# Tuning a minibinder for a Limnobacter hydrolase

The target is an AB hydrolase-1 domain-containing protein from Limnobacter sp. SAORIC-690, and the sequence used here may cover just one domain of it.

Target sequence: MLNPAGVKGAEHTAIGRAFADEGKIILAPTNFEEYEKVVNLCFNGKAPPMPGFMRKYFGRMSIKNKALLDRVFMEFVNPDANVSLNEMVEKTTVPLMVVWGDSDQLVHPSGLAVLKQAQPAIVDLMLENTGHCPMVERASLVYKAHLEFMPAS

The binding site takes in the target's helical stretches around Y35 to F43 and M54 to F76, the strand from L96 to V99, and a loop and helices running from H132 to F149. The binder has 69 residues, and meets this surface with its helices, loops and a short strand near its C-terminus.

Starting binder: SEEAEAERFSREQMKSILRAARRSGAGFSDLDEIDEDALSNAELAWLLPFLILFSLAKGDSPFIFRRPS

All structures and binding effects described here are computed, not measured. Each round makes one mutation in the running best and is judged against it, and only an improvement is carried forward.

## 1. What does E to I at position 2 do?

The mutation is predicted to be neutral. At the beginning of the binder's first helix, E2 rests against the target's K144, whereas I2 only grazes K144 and Y143. A hydrophobic side chain probably finds too little surface here to bury. The starting design remains the running best.

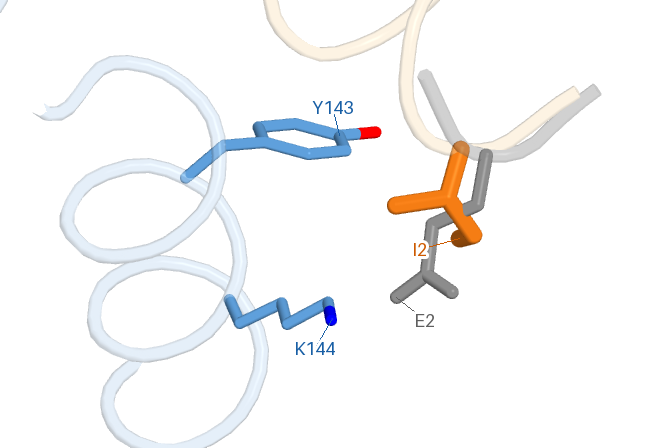
E to I at position 2 beside the target's Y143 and K144, with the old side chain gray, the new one orange and target residues blue. Here and below, any dashes link polar atoms that lie close in one sampled model; some don't hold up in repeat predictions, and the text doesn't count them.

## 2. How does F to Q at position 9 fare?

Predicted affinity decreases. F9, also in the first helix, packs against the target's V142, Y143 and H146. Q9 stays on Y143 and forms a hydrogen bond to H146, but leaves V142, and the binder's E5 loses its hydrogen bond to Y143. The new polar contact apparently cannot replace a broad ring lying on this largely nonpolar patch, so F9 stays.

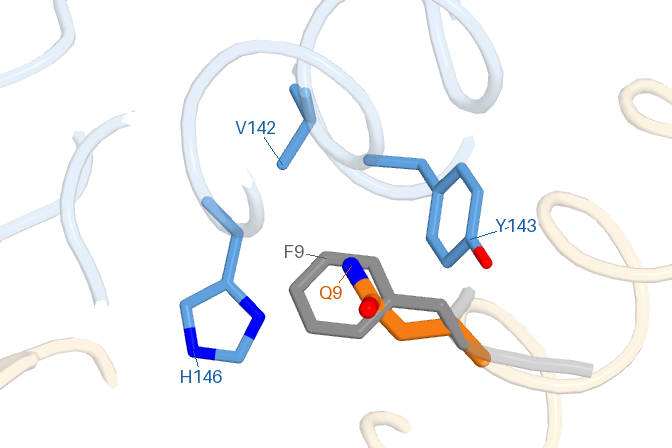
F to Q at position 9, with the target's V142, Y143 and H146.

## 3. What follows from E to Q at position 5?

This mutation is favored by the calculation and enters the running best. Q5, in the first helix, packs on the target's Y143 and hydrogen-bonds to it just as E5 does, so the local contacts do not explain the gain. One possibility is that a neutral amide is cheaper to withdraw from water than a charged carboxylate. Farther away, the binder's D30 gains a hydrogen bond to the target's N65, and its P49 picks up the target's Y35 and V38.

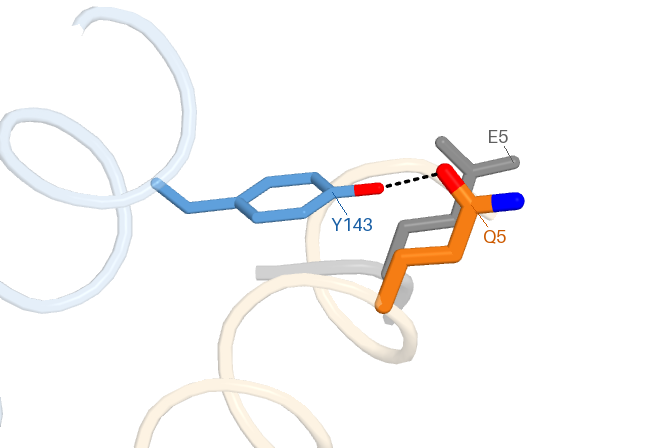
E to Q at position 5, next to the target's Y143.

## 4. What is the effect of S to A at position 10?

The variant is a poorer predicted binder. From the first helix, S10 makes a hydrogen bond to the backbone of the target's M135. A10 has no hydroxyl and merely brushes M135 and A139 on the target. The likely cost is the missing hydrogen bond, which helps fix the helix against the target. S10 is retained.

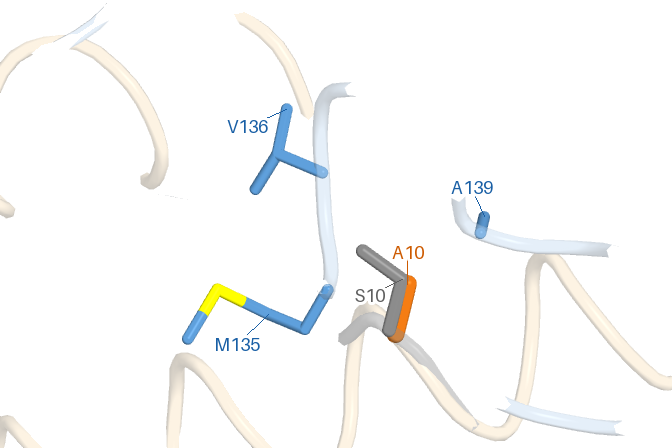
S to A at position 10, with the target's M135, V136 and A139.

## 5. What happens with L to S at position 53?

The calculation strongly disfavors it, and it is dropped. L53 projects from the binder's third helix into a hydrophobic cluster formed by the target's L27, V72, F73 and F76. The serine variant cannot be placed reliably on the target, so its contacts are unknown. A small polar side chain would plausibly leave this greasy pocket unfilled.

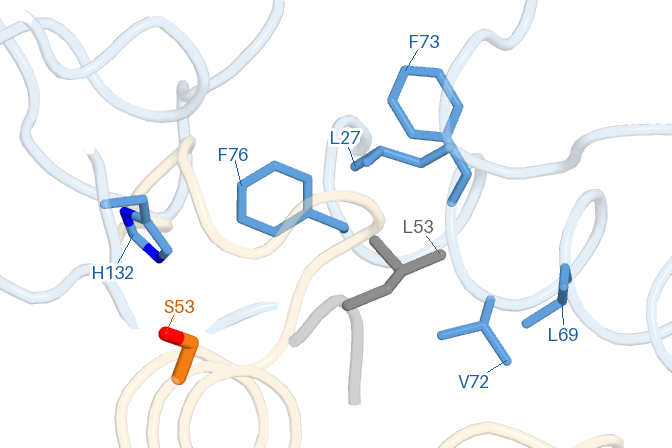
L to S at position 53, with the variant overlaid on the earlier design's pose near the target's L27, V72, F73 and F76.

## 6. How does W to H at position 46 turn out?

Predicted affinity is essentially unchanged, and the running best keeps W46. This third-helix tryptophan spreads across the target's F32, Y35, E36, V39, M50, P51 and F58, and hydrogen-bonds to the backbone of P48. H46 preserves that bond and the packing on M50 and F58. It gives up the rest, including a main-chain hydrogen bond to Y35. Much of the large ring's reach therefore seems dispensable, perhaps because histidine can still supply a ring NH to the target's backbone.

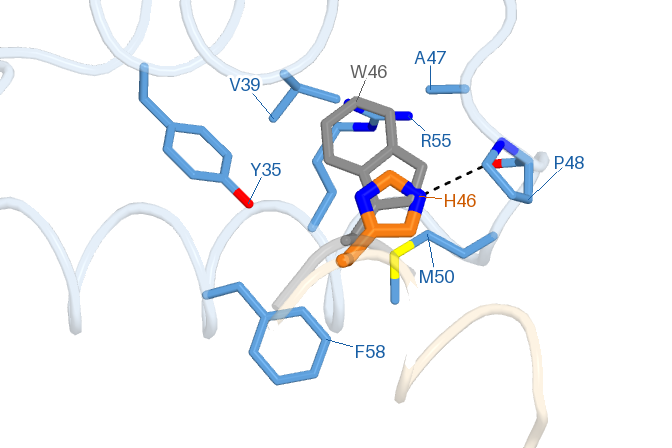
W to H at position 46, with target residues including Y35, V39, P48, M50 and F58.

## 7. What does A to V at position 6 bring?

The calculation shows no clear difference, so A6 stays. In the first helix, alanine sits against the target's S140 and Y143. Valine keeps both and also reaches A139, while the binder's E2 forms a salt bridge with the target's K144. There is apparently room for the branched side chain, but the added contacts bring no evident benefit.

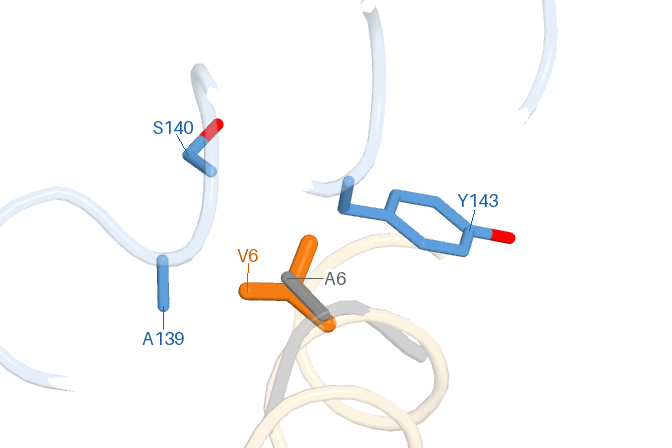
A to V at position 6, facing the target's A139, S140 and Y143.

## 8. What comes of I to L at position 64?

Predicted affinity is far lower, and I64 is kept. It lies in the binder's strand and packs against the target's L85 and V98. L64 loses both and touches the target's M1 instead.

The two side chains have the same size, which points to shape as the cause. Isoleucine branches at its beta carbon, a feature that suits strands, and leucine's more distant branch may fit this spot badly. The binder's D30 and W46 also lose contacts, hinting at a wider disturbance.

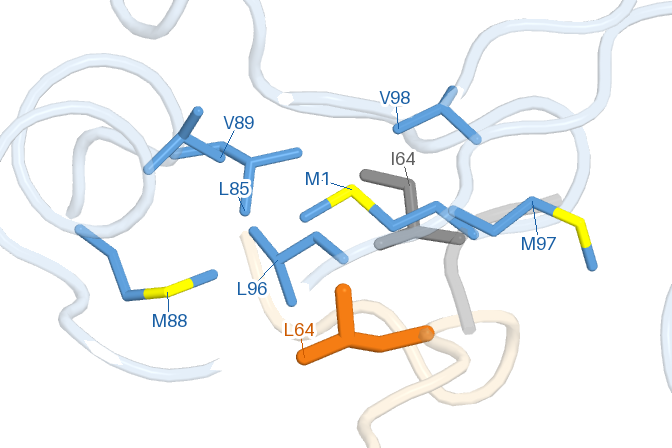
I to L at position 64, with target residues including M1, L85, L96 and V98.

## 9. How does the design respond to I to H at position 52?

The mutation is predicted to be highly deleterious and is set aside. I52, in the third helix, packs against the target's H132. With histidine in its place, no dependable model of the complex emerges, so any explanation is tentative. A flat, polar ring may be a poor substitute for an aliphatic side chain at this spot.

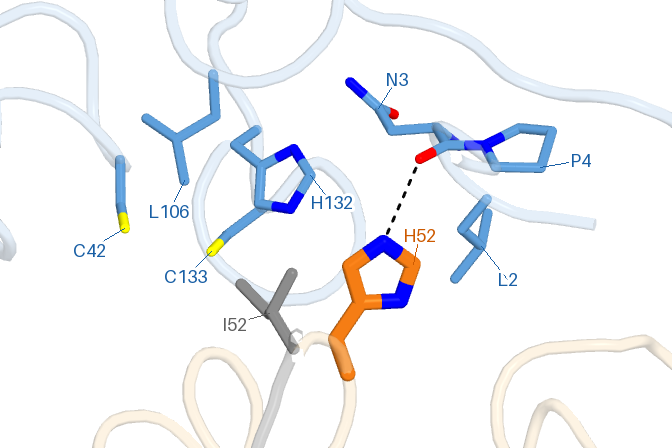
I to H at position 52, with target residues including C42, L106, H132 and C133.

## 10. What is the result of F to L at position 63?

Predicted affinity increases, and L63 joins Q5 in the running best. This loop residue comes just before the binder's strand, and its backbone hydrogen-bonds to that of the target's V99 in both versions. F63 packs on the target's V99, W100 and H132, while L63 keeps W100 and H132 and trades the packing on V99 for P134. The smaller, more flexible side chain may settle more easily here while preserving the backbone pairing.

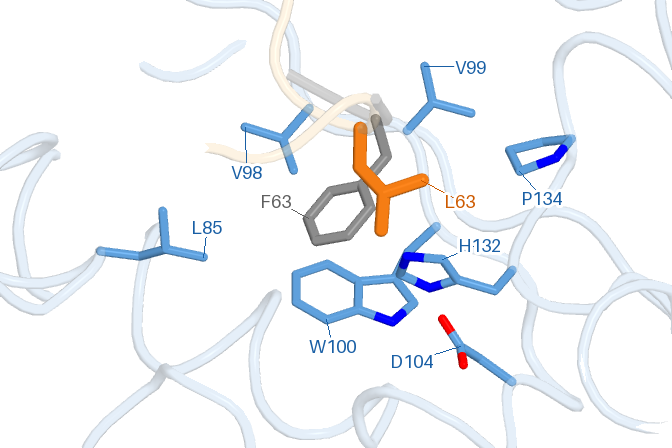
F to L at position 63, with target residues including V99, W100, H132 and P134.

## 11. What does W to H at position 46 do alongside L63?

The variant is a better predicted binder, and H46 is carried forward. As in round 6, histidine holds the hydrogen bond to the backbone of the target's P48 and packs on M50 and F58, while giving up F32, Y35, E36 and P51. This time it also keeps the target's V39, although the binder's P49 loses that contact.

These small differences do not clearly account for the gain. The same mutation is neutral with F63 present, so its predicted value may depend on the rest of the binder.

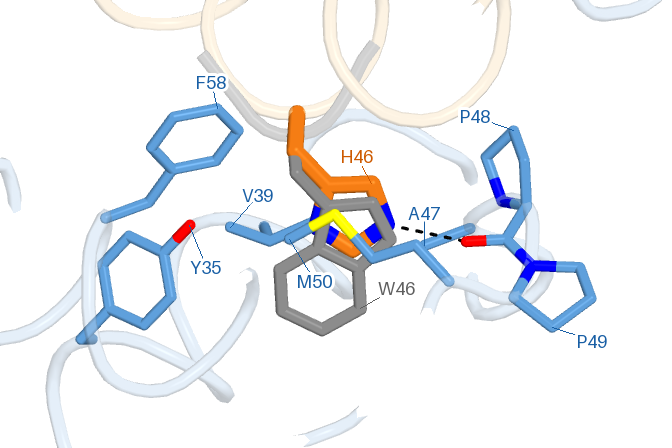
W to H at position 46, shown with target residues including V39, P48, M50 and F58.

## 12. How does L to S at position 53 fare with L63 and H46 in place?

Predicted affinity is lower, though the drop is less severe than in round 5. Here the variant does have a modelled pose. L53 packs on the target's L27, V72 and F76, whereas S53 scarcely reaches L27 and V72 and loses F76. This supports the idea that the pocket needs hydrophobic bulk, and L53 stays.

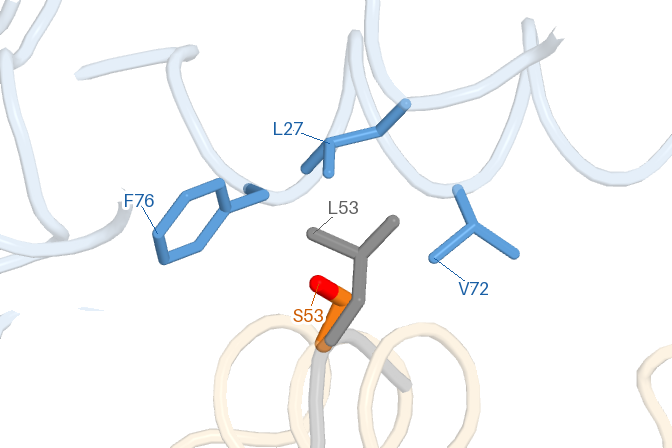
L to S at position 53, with the target's L27, V72 and F76.

## 13. What changes with L to M at position 39?

Predicted affinity stays about level. L39 lies in a binder loop and has no consistent contact with the target. The longer methionine reaches the target's F58, but the binder's third helix already packs on that ring, so the extra contact may add little. The running best keeps L39.

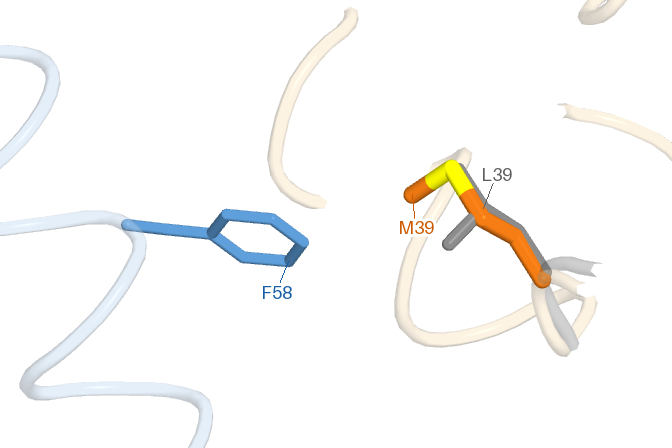
L to M at position 39, near the target's F58.

## 14. What is the effect of G to W at position 59?

It is disfavored by the calculation and is not adopted. G59, in the loop after the third helix, lightly touches the target's V83, S84, L85 and M88. W59 packs on the target's M88, V89, T92 and L96, but the binder's L53 loses the target's F76, its I64 loses M88, and its H46 loses V39. The bulky ring may win its contacts by displacing established ones, or the loop may need glycine's backbone freedom.

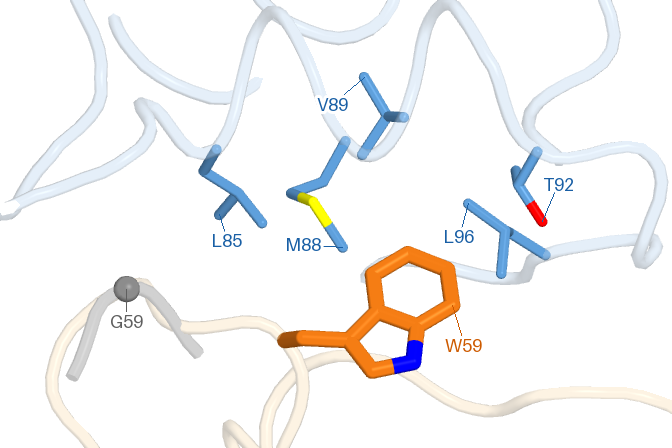
G to W at position 59, with the old binder overlaid on the new pose beside the target's L85, M88, V89, T92 and L96.

## 15. How does I to L at position 17 turn out?

The predicted effect is neutral, and I17 remains. It sits in the first helix and only skims the target's M135, while L17 makes no lasting target contact. The same swap is very costly at position 64, which suggests that branching matters much less when a side chain is hardly engaged with the target.

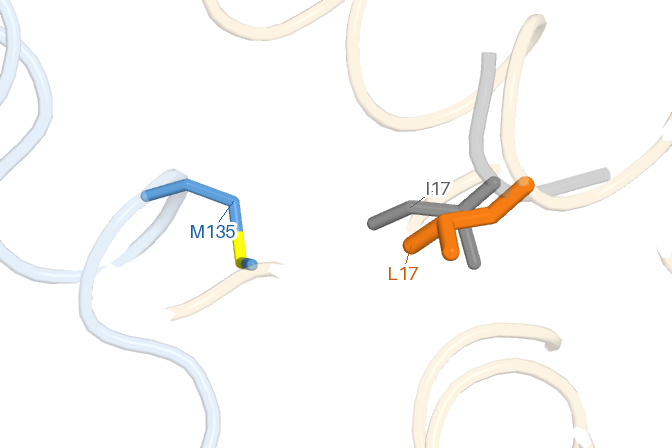
I to L at position 17, near the target's M135.

## 16. What happens with I to P at position 52?

The mutation is predicted to be deleterious, and I52 is retained. Isoleucine packs on the target's H132, which proline only just reaches, and the binder's nearby L56 loses the target's V107. Proline also lacks a backbone NH and may distort the third helix. Together with round 9, this suggests that the position suits an aliphatic side chain that both reaches H132 and fits within a helix.

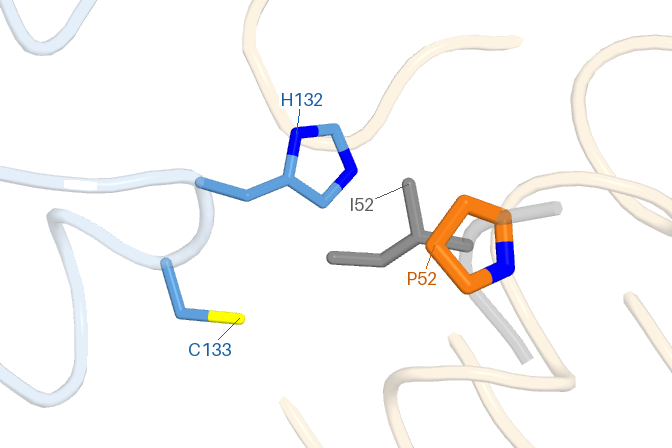
I to P at position 52, with the target's H132 and C133.

## The final design and what the target wants

The best design overall is the one from round 11. It carries E to Q at position 5, W to H at position 46 and F to L at position 63. Its predicted affinity is much higher than that of the starting design, and its interface is modelled with confidence.

Final binder: SEEAQAERFSREQMKSILRAARRSGAGFSDLDEIDEDALSNAELAHLLPFLILFSLAKGDSPLIFRRPS

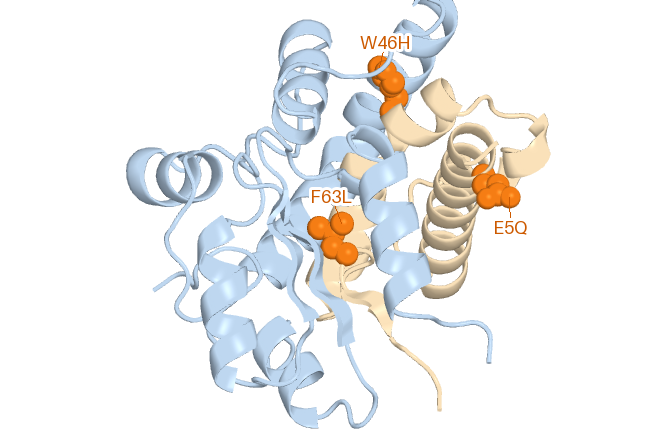
The whole final complex, with the target pale blue, the binder pale orange and the side chains that differ from the start as orange spheres.

In the binder's third helix, the predictions favor hydrophobic side chains: L53 in the pocket formed by the target's L27, V72 and F76, and I52 against the target's H132. Position 46 keeps its hydrogen bond to the backbone of the target's P48 with either ring tried, and histidine is preferred once L63 is present.

At the C-terminal end, they favor leucine at position 63 and beta-branched isoleucine at position 64. The binder's L63, F65 and R67 pair through their backbones with the target's V99, M97 and P95, although positions 65 and 67 are untested. In the first helix, they favor a neutral amide at position 5 beside the target's Y143, an aromatic ring at position 9, and a hydroxyl at position 10 for the backbone of the target's M135.

The mutations tried at positions 2, 6, 17 and 39 make little predicted difference. The predictions argue against polar replacements at positions 9, 52 and 53, alanine at 10, proline at 52, tryptophan at 59 and leucine at 64. Throughout, they appear to reward a well-fitting side chain more than one that simply touches more of the target.